The binder covered a patch of an N-acetyltransferase domain-containing protein from Pseudomonadota, made up of the N-terminal loop, the short strand that follows it, and the end of a helix from much later in the chain. The binder, a 76-residue minibinder, laid its third strand alongside that target strand.

Target sequence: MTSSGFDRAPIVETERLRLRAHTAADFEACIPMWNDPIVTRFIGGRAYTAEEVWQRVQRYAGSWALLGHGFWVIEDKISGKLVGEIGIMDAKRDMDPPFGKDRELGWALLPDAHGKGYASEALQATLEWERCVFNAPCLVCMIDPDNVPSIKLAMKFGFTERVRTTYKTVPTIQFERRRA

Starting binder: MRRLMGFSIRRRDDGSVVIQATIPADDPGAFRALLGELDSSELLASLDLRASDFRVERFVRDDATGTYVVELVLRR

Co-folded model of the target and the binder:
């Protein structure tokens, strides 16, 4: 099994949220998420087909099995509903400069979950888990320059701008967070 | 460095075998130390089990005690 001791997303809980593994049943909730233009505005800029959404769900499970890290479903504890996704990935992005060995964070929440501090709460729990399991010297993310809420969130948690560049011809800012 | 050594092993009603342990949340080496303690455990060795035979199922913070409660389940 992976050296991290994980082959599936563990349950991680916060005050209001449960971070959990994707299951095949989550496919149905992921379809409207990845067809929501607010969600996809800065992640591809388009609606995704059912086939693409299914491949995404499979990729999340595969990441845990292969790498010992990956994405969680963000679930509201009271309603039991999926409100977003968050995680750590190695996407092997073809970009300049490359992320290299540094693990990348990403997150996306449904619009109804915006403005409640849910992304902050989930990201805090994700970073605390990463510190306990890997404690990497550097974490990265990339964010569209026009995605001001995500930039503010990243900076709140200690990410700083590394460089402005493009990824697949789309402007992006690379951010880094170094271990204290 | 403070090491938390209290882990338990039990069988659930569904037959699964579970290890529960508590580690300090402010020690980034504590989870890896837990895995090492499981591999050194005479109890697990007597059952022919190693840490790698388990999957982490829960990793939950207890803010009141400043710890994580970690549950690992034996793979089938």
């Amino acid at each position: 099994m992976t050296s991290s001791g994980f082959d599936r997303a563990p349950i991680v809980e916060t005050e209001r949220l449960r971070l959990r593994a994707h299951t095949a049943a989550d496919f149905e909730a992921c379809i409207p998420m990845w067809n929501d233009p607010i969600v996809t505005r800065f992640i591809g800029g388009r609606a995704y087909t059912a086939e693409e959404v299914w491949q995404r769900v499979q990729r999340y499970a595969g990441s845990w099995a292969l790498l010992g890290h990956g994405f969680w479903v963000i679930e509201d504890k009271i309603s039991g509903k999926l409100v977003g996704e968050i995680g750590i990935m190695d996407a092997k992005r073809d970009m300049d400069p490359p992320f290299g060995k540094d693990r990348e964070l990403g997150w996306a929440l449904l619009p109804d979950a915006h403005g409640k501090g849910y992304a902050s709460e989930a990201l805090q729990a994700t970073l605390e888990w990463e510190r306990c399991v890997f404690n990497a010297p550097c974490l990265v993310c990339m964010i569209d320059p026009d995605n001001v809420p995500s930039i503010k969130l990243a900076m709140k948690f200690g990410f700083t701008e590394r460089v402005r560049t493009t990824y697949k011809t789309v402007p992006t800012i690379q951010f880094e967070r170094r271990r204290a | 460095m403070r090491r938390l050594m209290g882990f338990s092993i039990r069988r659930r009603d569904d037959g699964s075998v579970v290890i529960q342990a508590t580690i300090p949340a402010d020690d980034p080496g504590a989870f890896r130390a837990l895995l090492g303690e499981l591999d050194s455990s005479e109890l697990l060795a007597s059952l022919d089990l190693r840490a790698s035979d388990f999957r982490v199922e829960r990793f939950v913070r207890d803010d009141a005690t400043g710890t994580y409660v970690v549950e690992l389940v034996l793979r089938r």

All structures here were modelled, and every effect on binding was a computed judgment of the predicted interface, with nothing measured. Each round mutated the running best and was compared with it.

Round 1 combined V56F and R58I in the binder's third strand, and what they produced was weaker predicted binding. Phe56 kept valine's contact with the target's Phe6 and added Gly5. Arg58 had lain against the target's Ile11 and formed a salt bridge with Glu13, whereas Ile58 only grazed Pro10 and Ile11. The binder's Pro28 also left Arg131 and Asn135. The lost charge pair was a plausible cause, though the mutations were not separated.

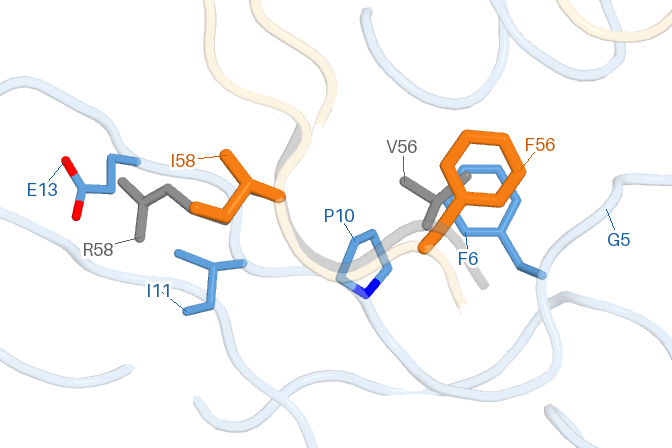
V56F and R58I near the target's Gly5, Phe6, Pro10, Ile11 and Glu13, with old side chains in gray, new ones in orange and target residues in blue. Throughout, dashed lines are the polar contacts of just the one model drawn; the text follows the consensus of the predictions, so the two can differ.

Round 2 tried F54I, and predicted binding went down sharply. The binder's Phe54 had only brushed the target's Gly5, and Ile54 only brushed Met1. Elsewhere, the binder's Arg55 lost its salt bridge to Asp7, Phe59 left Phe6, and Pro28 left Asn135. The ring may have supported the third strand from within the binder.

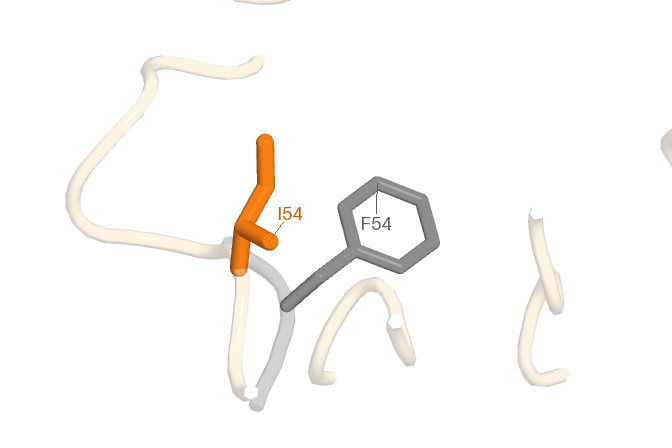
F54I, with no target residue close enough to be drawn.

In round 3, R58A in the binder weakened modelled binding to the target. Alanine could neither pair with the target's Glu13 nor cover Ile11, and the binder's Arg61 lost its salt bridge to Glu128. This lone mutation suggested that arginine suited the site, with a long stem for the hydrophobic neighbor and a positive tip for the acid.

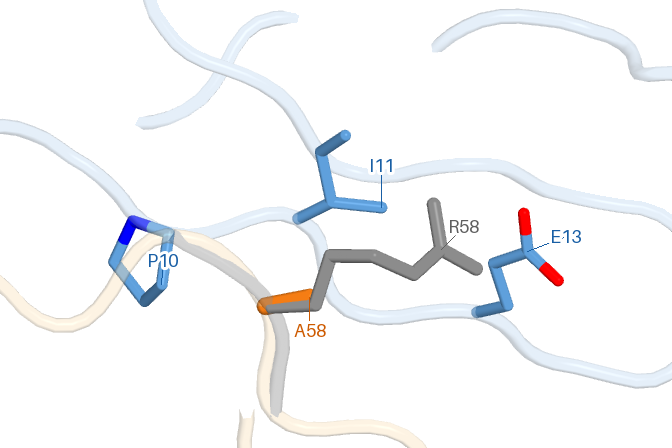
R58A beside the target's Pro10, Ile11 and Glu13.

In round 4, the effect of F59L, judged against the running best, was a reduction in predicted binding. The binder's Phe59 had spanned the target's Phe6, Pro10, Trp129 and Cys132, linking the N-terminal loop to the helix. Leucine kept the backbone hydrogen bond to Ile11 and the helix contacts but lost Phe6 and Pro10, and the Arg61 salt bridge again disappeared. The smaller side chain apparently could not fill this hydrophobic pocket.

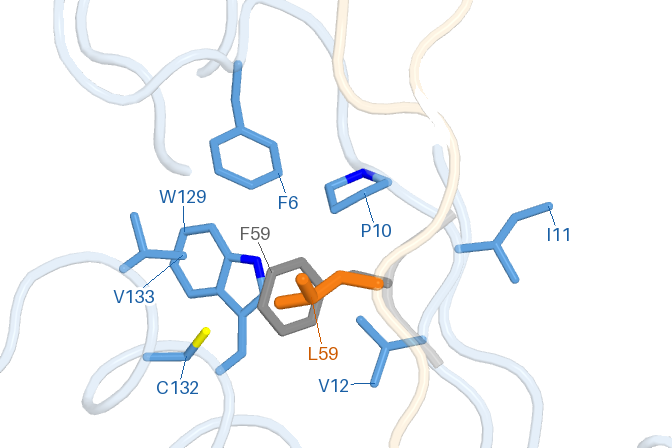
F59L among the target's Phe6, Pro10, Trp129, Cys132 and Val133.

Round 5 made Y68M in the binder's fourth strand, and the computed effect on binding was favorable. Tyr68 had hydrogen-bonded to the target's Glu128 and rested on Cys132, while methionine made only a faint contact with Cys132. The contacts did not explain the gain, but the hydrogen bond was evidently dispensable. Y68M was carried forward.

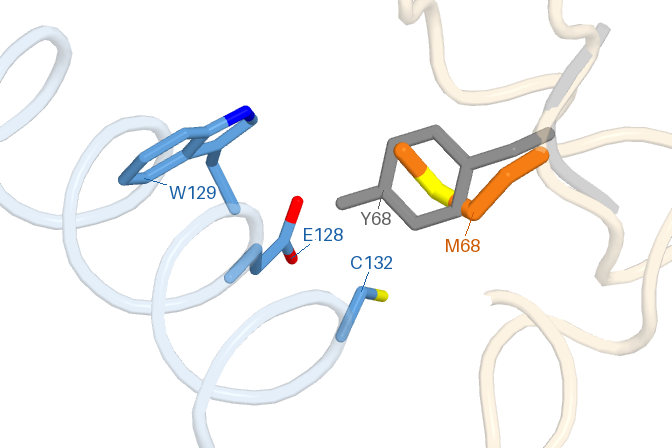
Y68M next to the target's Glu128, Trp129 and Cys132.

Round 6 paired P28Y with R32T and amounted to a predicted setback. In a binder loop, Tyr28 met the target's Arg131 and Asn135 as proline had. In the binder's first helix, Thr32 lost arginine's hydrogen bond to the backbone of the target's Ser3. Backbone hydrogen bonds from the binder's Ala25 and Asp26 to Arg131 also vanished, perhaps because proline had held the loop in shape, although either mutation could have been responsible.

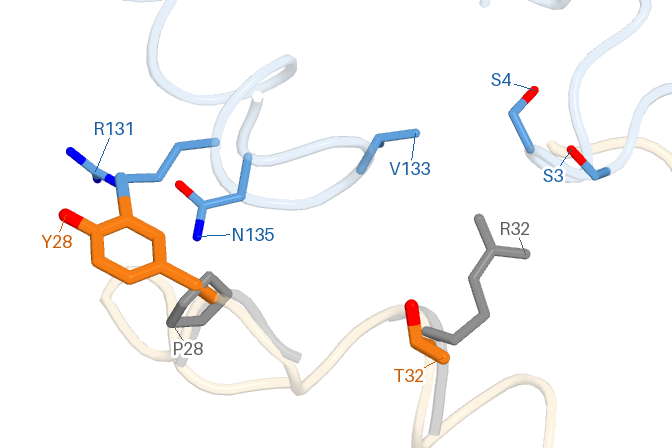
P28Y and R32T with the target's Ser3, Arg131 and Asn135.

What V56M produced in round 7 was much weaker predicted binding. Like valine, the binder's Met56 touched the target's Phe6, and it also reached Pro10. Around it the interface rearranged: the binder's Phe31 and Phe59 both left Phe6, Phe31 gained Cys132, and Phe59 gained Val12 and a backbone hydrogen bond to Glu13. A side chain larger than valine may have crowded the cluster around Phe6, which would also fit the round with V56F.

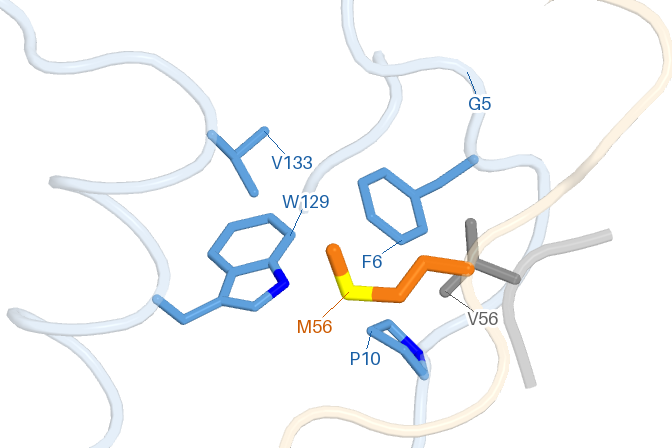
V56M near the target's Gly5, Phe6 and Pro10.

Round 8 brought together P28K and R58W, and modelled binding went down steeply. The binder's Lys28 kept the target's Asn135 but lost Arg131, a like charge, and Asp26 lost its backbone hydrogen bond to that arginine. Trp58 lay against the target's Ile11 and Glu13 but could not form a salt bridge. Both changes looked electrostatically unfavorable, and their shares of the loss were unknown.

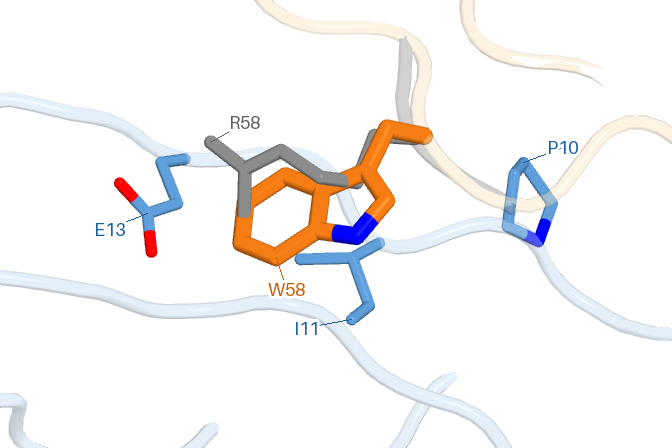
R58W beside the target's Pro10, Ile11 and Glu13.

In round 9, V60N and M68F in the binder strengthened predicted binding to the target. Val60 had simply rested against the target's Glu13, whereas asparagine kept that contact and hydrogen-bonded to both its backbone and its side chain. Phe68 settled against the target's Glu128 and Cys132, restoring a ring without tyrosine's hydroxyl. The binder's Phe31 lost Val133. An amide beside an acid and fuller packing on the helix were both plausible benefits, but neither was tested alone. Both mutations joined the running best.

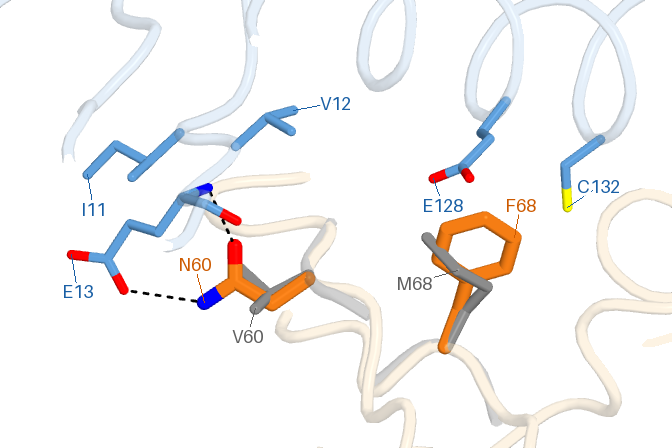
V60N and M68F with the target's Glu13, Glu128 and Cys132.

In round 10, the effect of F31L with F59Y, judged against the running best, was a large reduction in computed binding. The binder's Leu31 still touched the target's Phe6. Tyr59 kept Pro10, Trp129 and the backbone bond to Ile11, but lost Phe6, Cys132 and Val133, all of which Phe59 reached in the running best. The binder's Asn60 also lost its hydrogen bond to the Glu13 side chain, and Phe68 left Glu128. A hydroxyl may have fitted poorly in the nonpolar pocket, though F31L could have contributed.

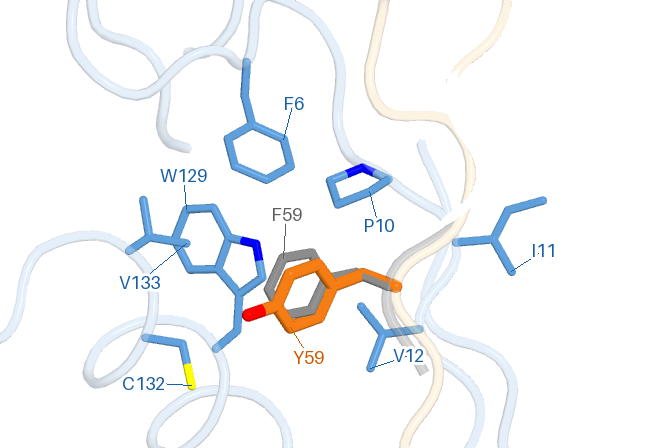
F59Y among the target's Phe6, Pro10, Trp129, Cys132 and Val133.

Round 11 joined R58I to F59W, and the predicted effect was detrimental. The binder's Trp59 kept all of phenylalanine's partners, but Ile58 again gave up the salt bridge to the target's Glu13 and most of its contact with Ile11. The binder's Val56 gained a backbone hydrogen bond to Gly5, while hydrogen bonds from Ala25 to Arg131 and from Asn60 to Glu13 were lost. Removing Arg58 could have accounted for the result, so tryptophan's own effect stayed open.

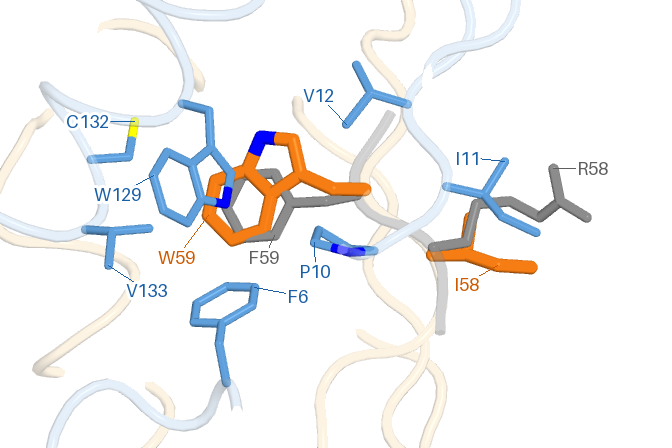
F59W and R58I near the target's Phe6, Pro10, Ile11, Trp129 and Cys132.

Round 12, with D26E and R32K, came out as a roughly neutral change in predicted binding. The binder's Asp26 had only light contact with the target's Arg131 in the running best, and the longer glutamate made a salt bridge and a backbone hydrogen bond to it. However, Ala25 lost its own bond to Arg131, and Lys32 did not keep arginine's bond to the target's Ser3. Gains and losses may have cancelled, and neither mutation was kept.

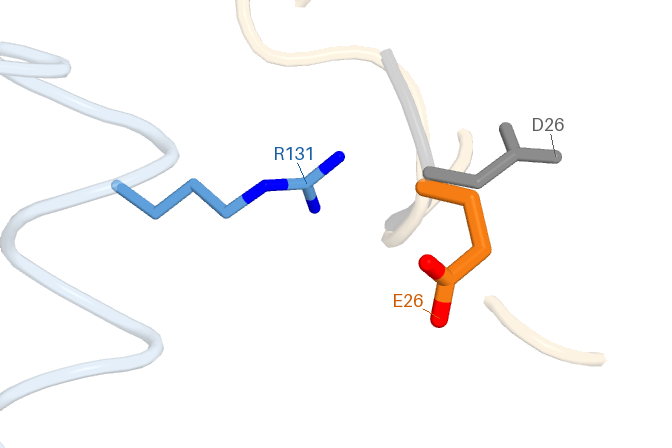
D26E beside the target's Arg131.

What F59V produced in round 13 was far weaker modelled binding. The binder's Val59 retained the target's Phe6, Pro10 and Trp129 and the backbone bond to Ile11, but fell short of Cys132 and Val133. The binder's Phe31 picked up those residues without rescuing the design. Like leucine, valine seemed too small to span the pocket.

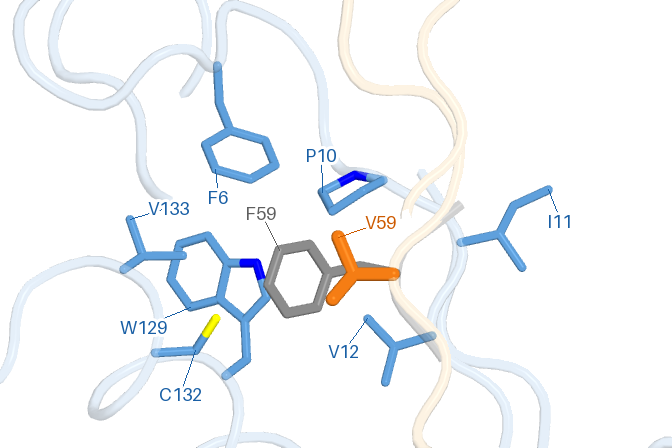
F59V among the target's Phe6, Pro10, Trp129, Cys132 and Val133.

Round 14 tried I23Y in the binder's second strand, and predicted binding dropped markedly. Both side chains made only slight contact with the target's Cys132. Nearby, the binder's Phe31 and Arg32 gained contacts with the end of the target helix, while Phe59 left Val133, Pro28 left Asn135, and Asn60 lost its hydrogen bond to the Glu13 side chain. The bulkier tyrosine may have displaced its neighbors in the binder.

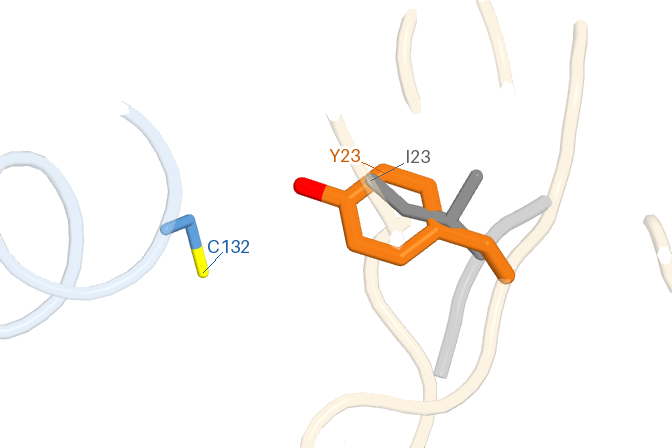
I23Y near the target's Cys132.

In round 15, L4D and D26E in the binder left predicted binding about as it was. Position 4, in a binder loop, had no stable contact with the target as either leucine or aspartate. Glu26 made a backbone hydrogen bond to the target's Arg131, this time without a salt bridge. The running best was retained.

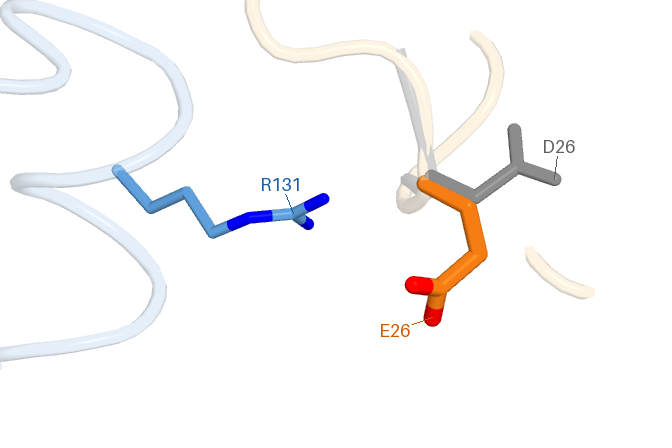
D26E next to the target's Arg131.

The best design overall came from round 9 and differed from the start by V60N and Y68F, the latter reached by way of methionine. It was predicted to bind better than the starting binder, and its interface was modelled with confidence.

Final binder: MRRLMGFSIRRRDDGSVVIQATIPADDPGAFRALLGELDSSELLASLDLRASDFRVERFNRDDATGTFVVELVLRR

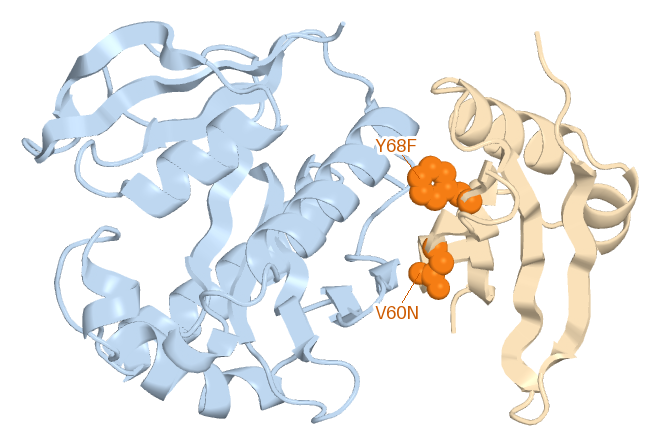
The whole final complex, with the target in pale blue, the binder in pale orange and side chains that differ from the start as orange spheres.

The predictions favored a binder whose third strand paired with the target's Ile11 through the backbones of Glu57 and Phe59. They favored phenylalanine at binder position 59, filling the pocket formed by the target's Phe6, Pro10, Trp129, Cys132 and Val133, with compact Val56 and Phe31 also against Phe6. The target's Glu13 was best served by the positive charge of Arg58. The amide of Asn60, also facing Glu13, and the nonpolar ring of Phe68, on Glu128 and Cys132, were favored as a pair. At the edges, the best design kept Arg55 and Arg75 paired with the target's Asp7, and Pro28 against Arg131 and Asn135.

The predictions argued against smaller aliphatic residues at binder position 59, uncharged ones at 58 and larger ones at 56. Tyrosine at 59 and replacements for Pro28 also fared poorly, though only alongside other mutations. Phe54 and Ile23 were best left alone, since changing either carried a large predicted cost despite their slight contact with the target.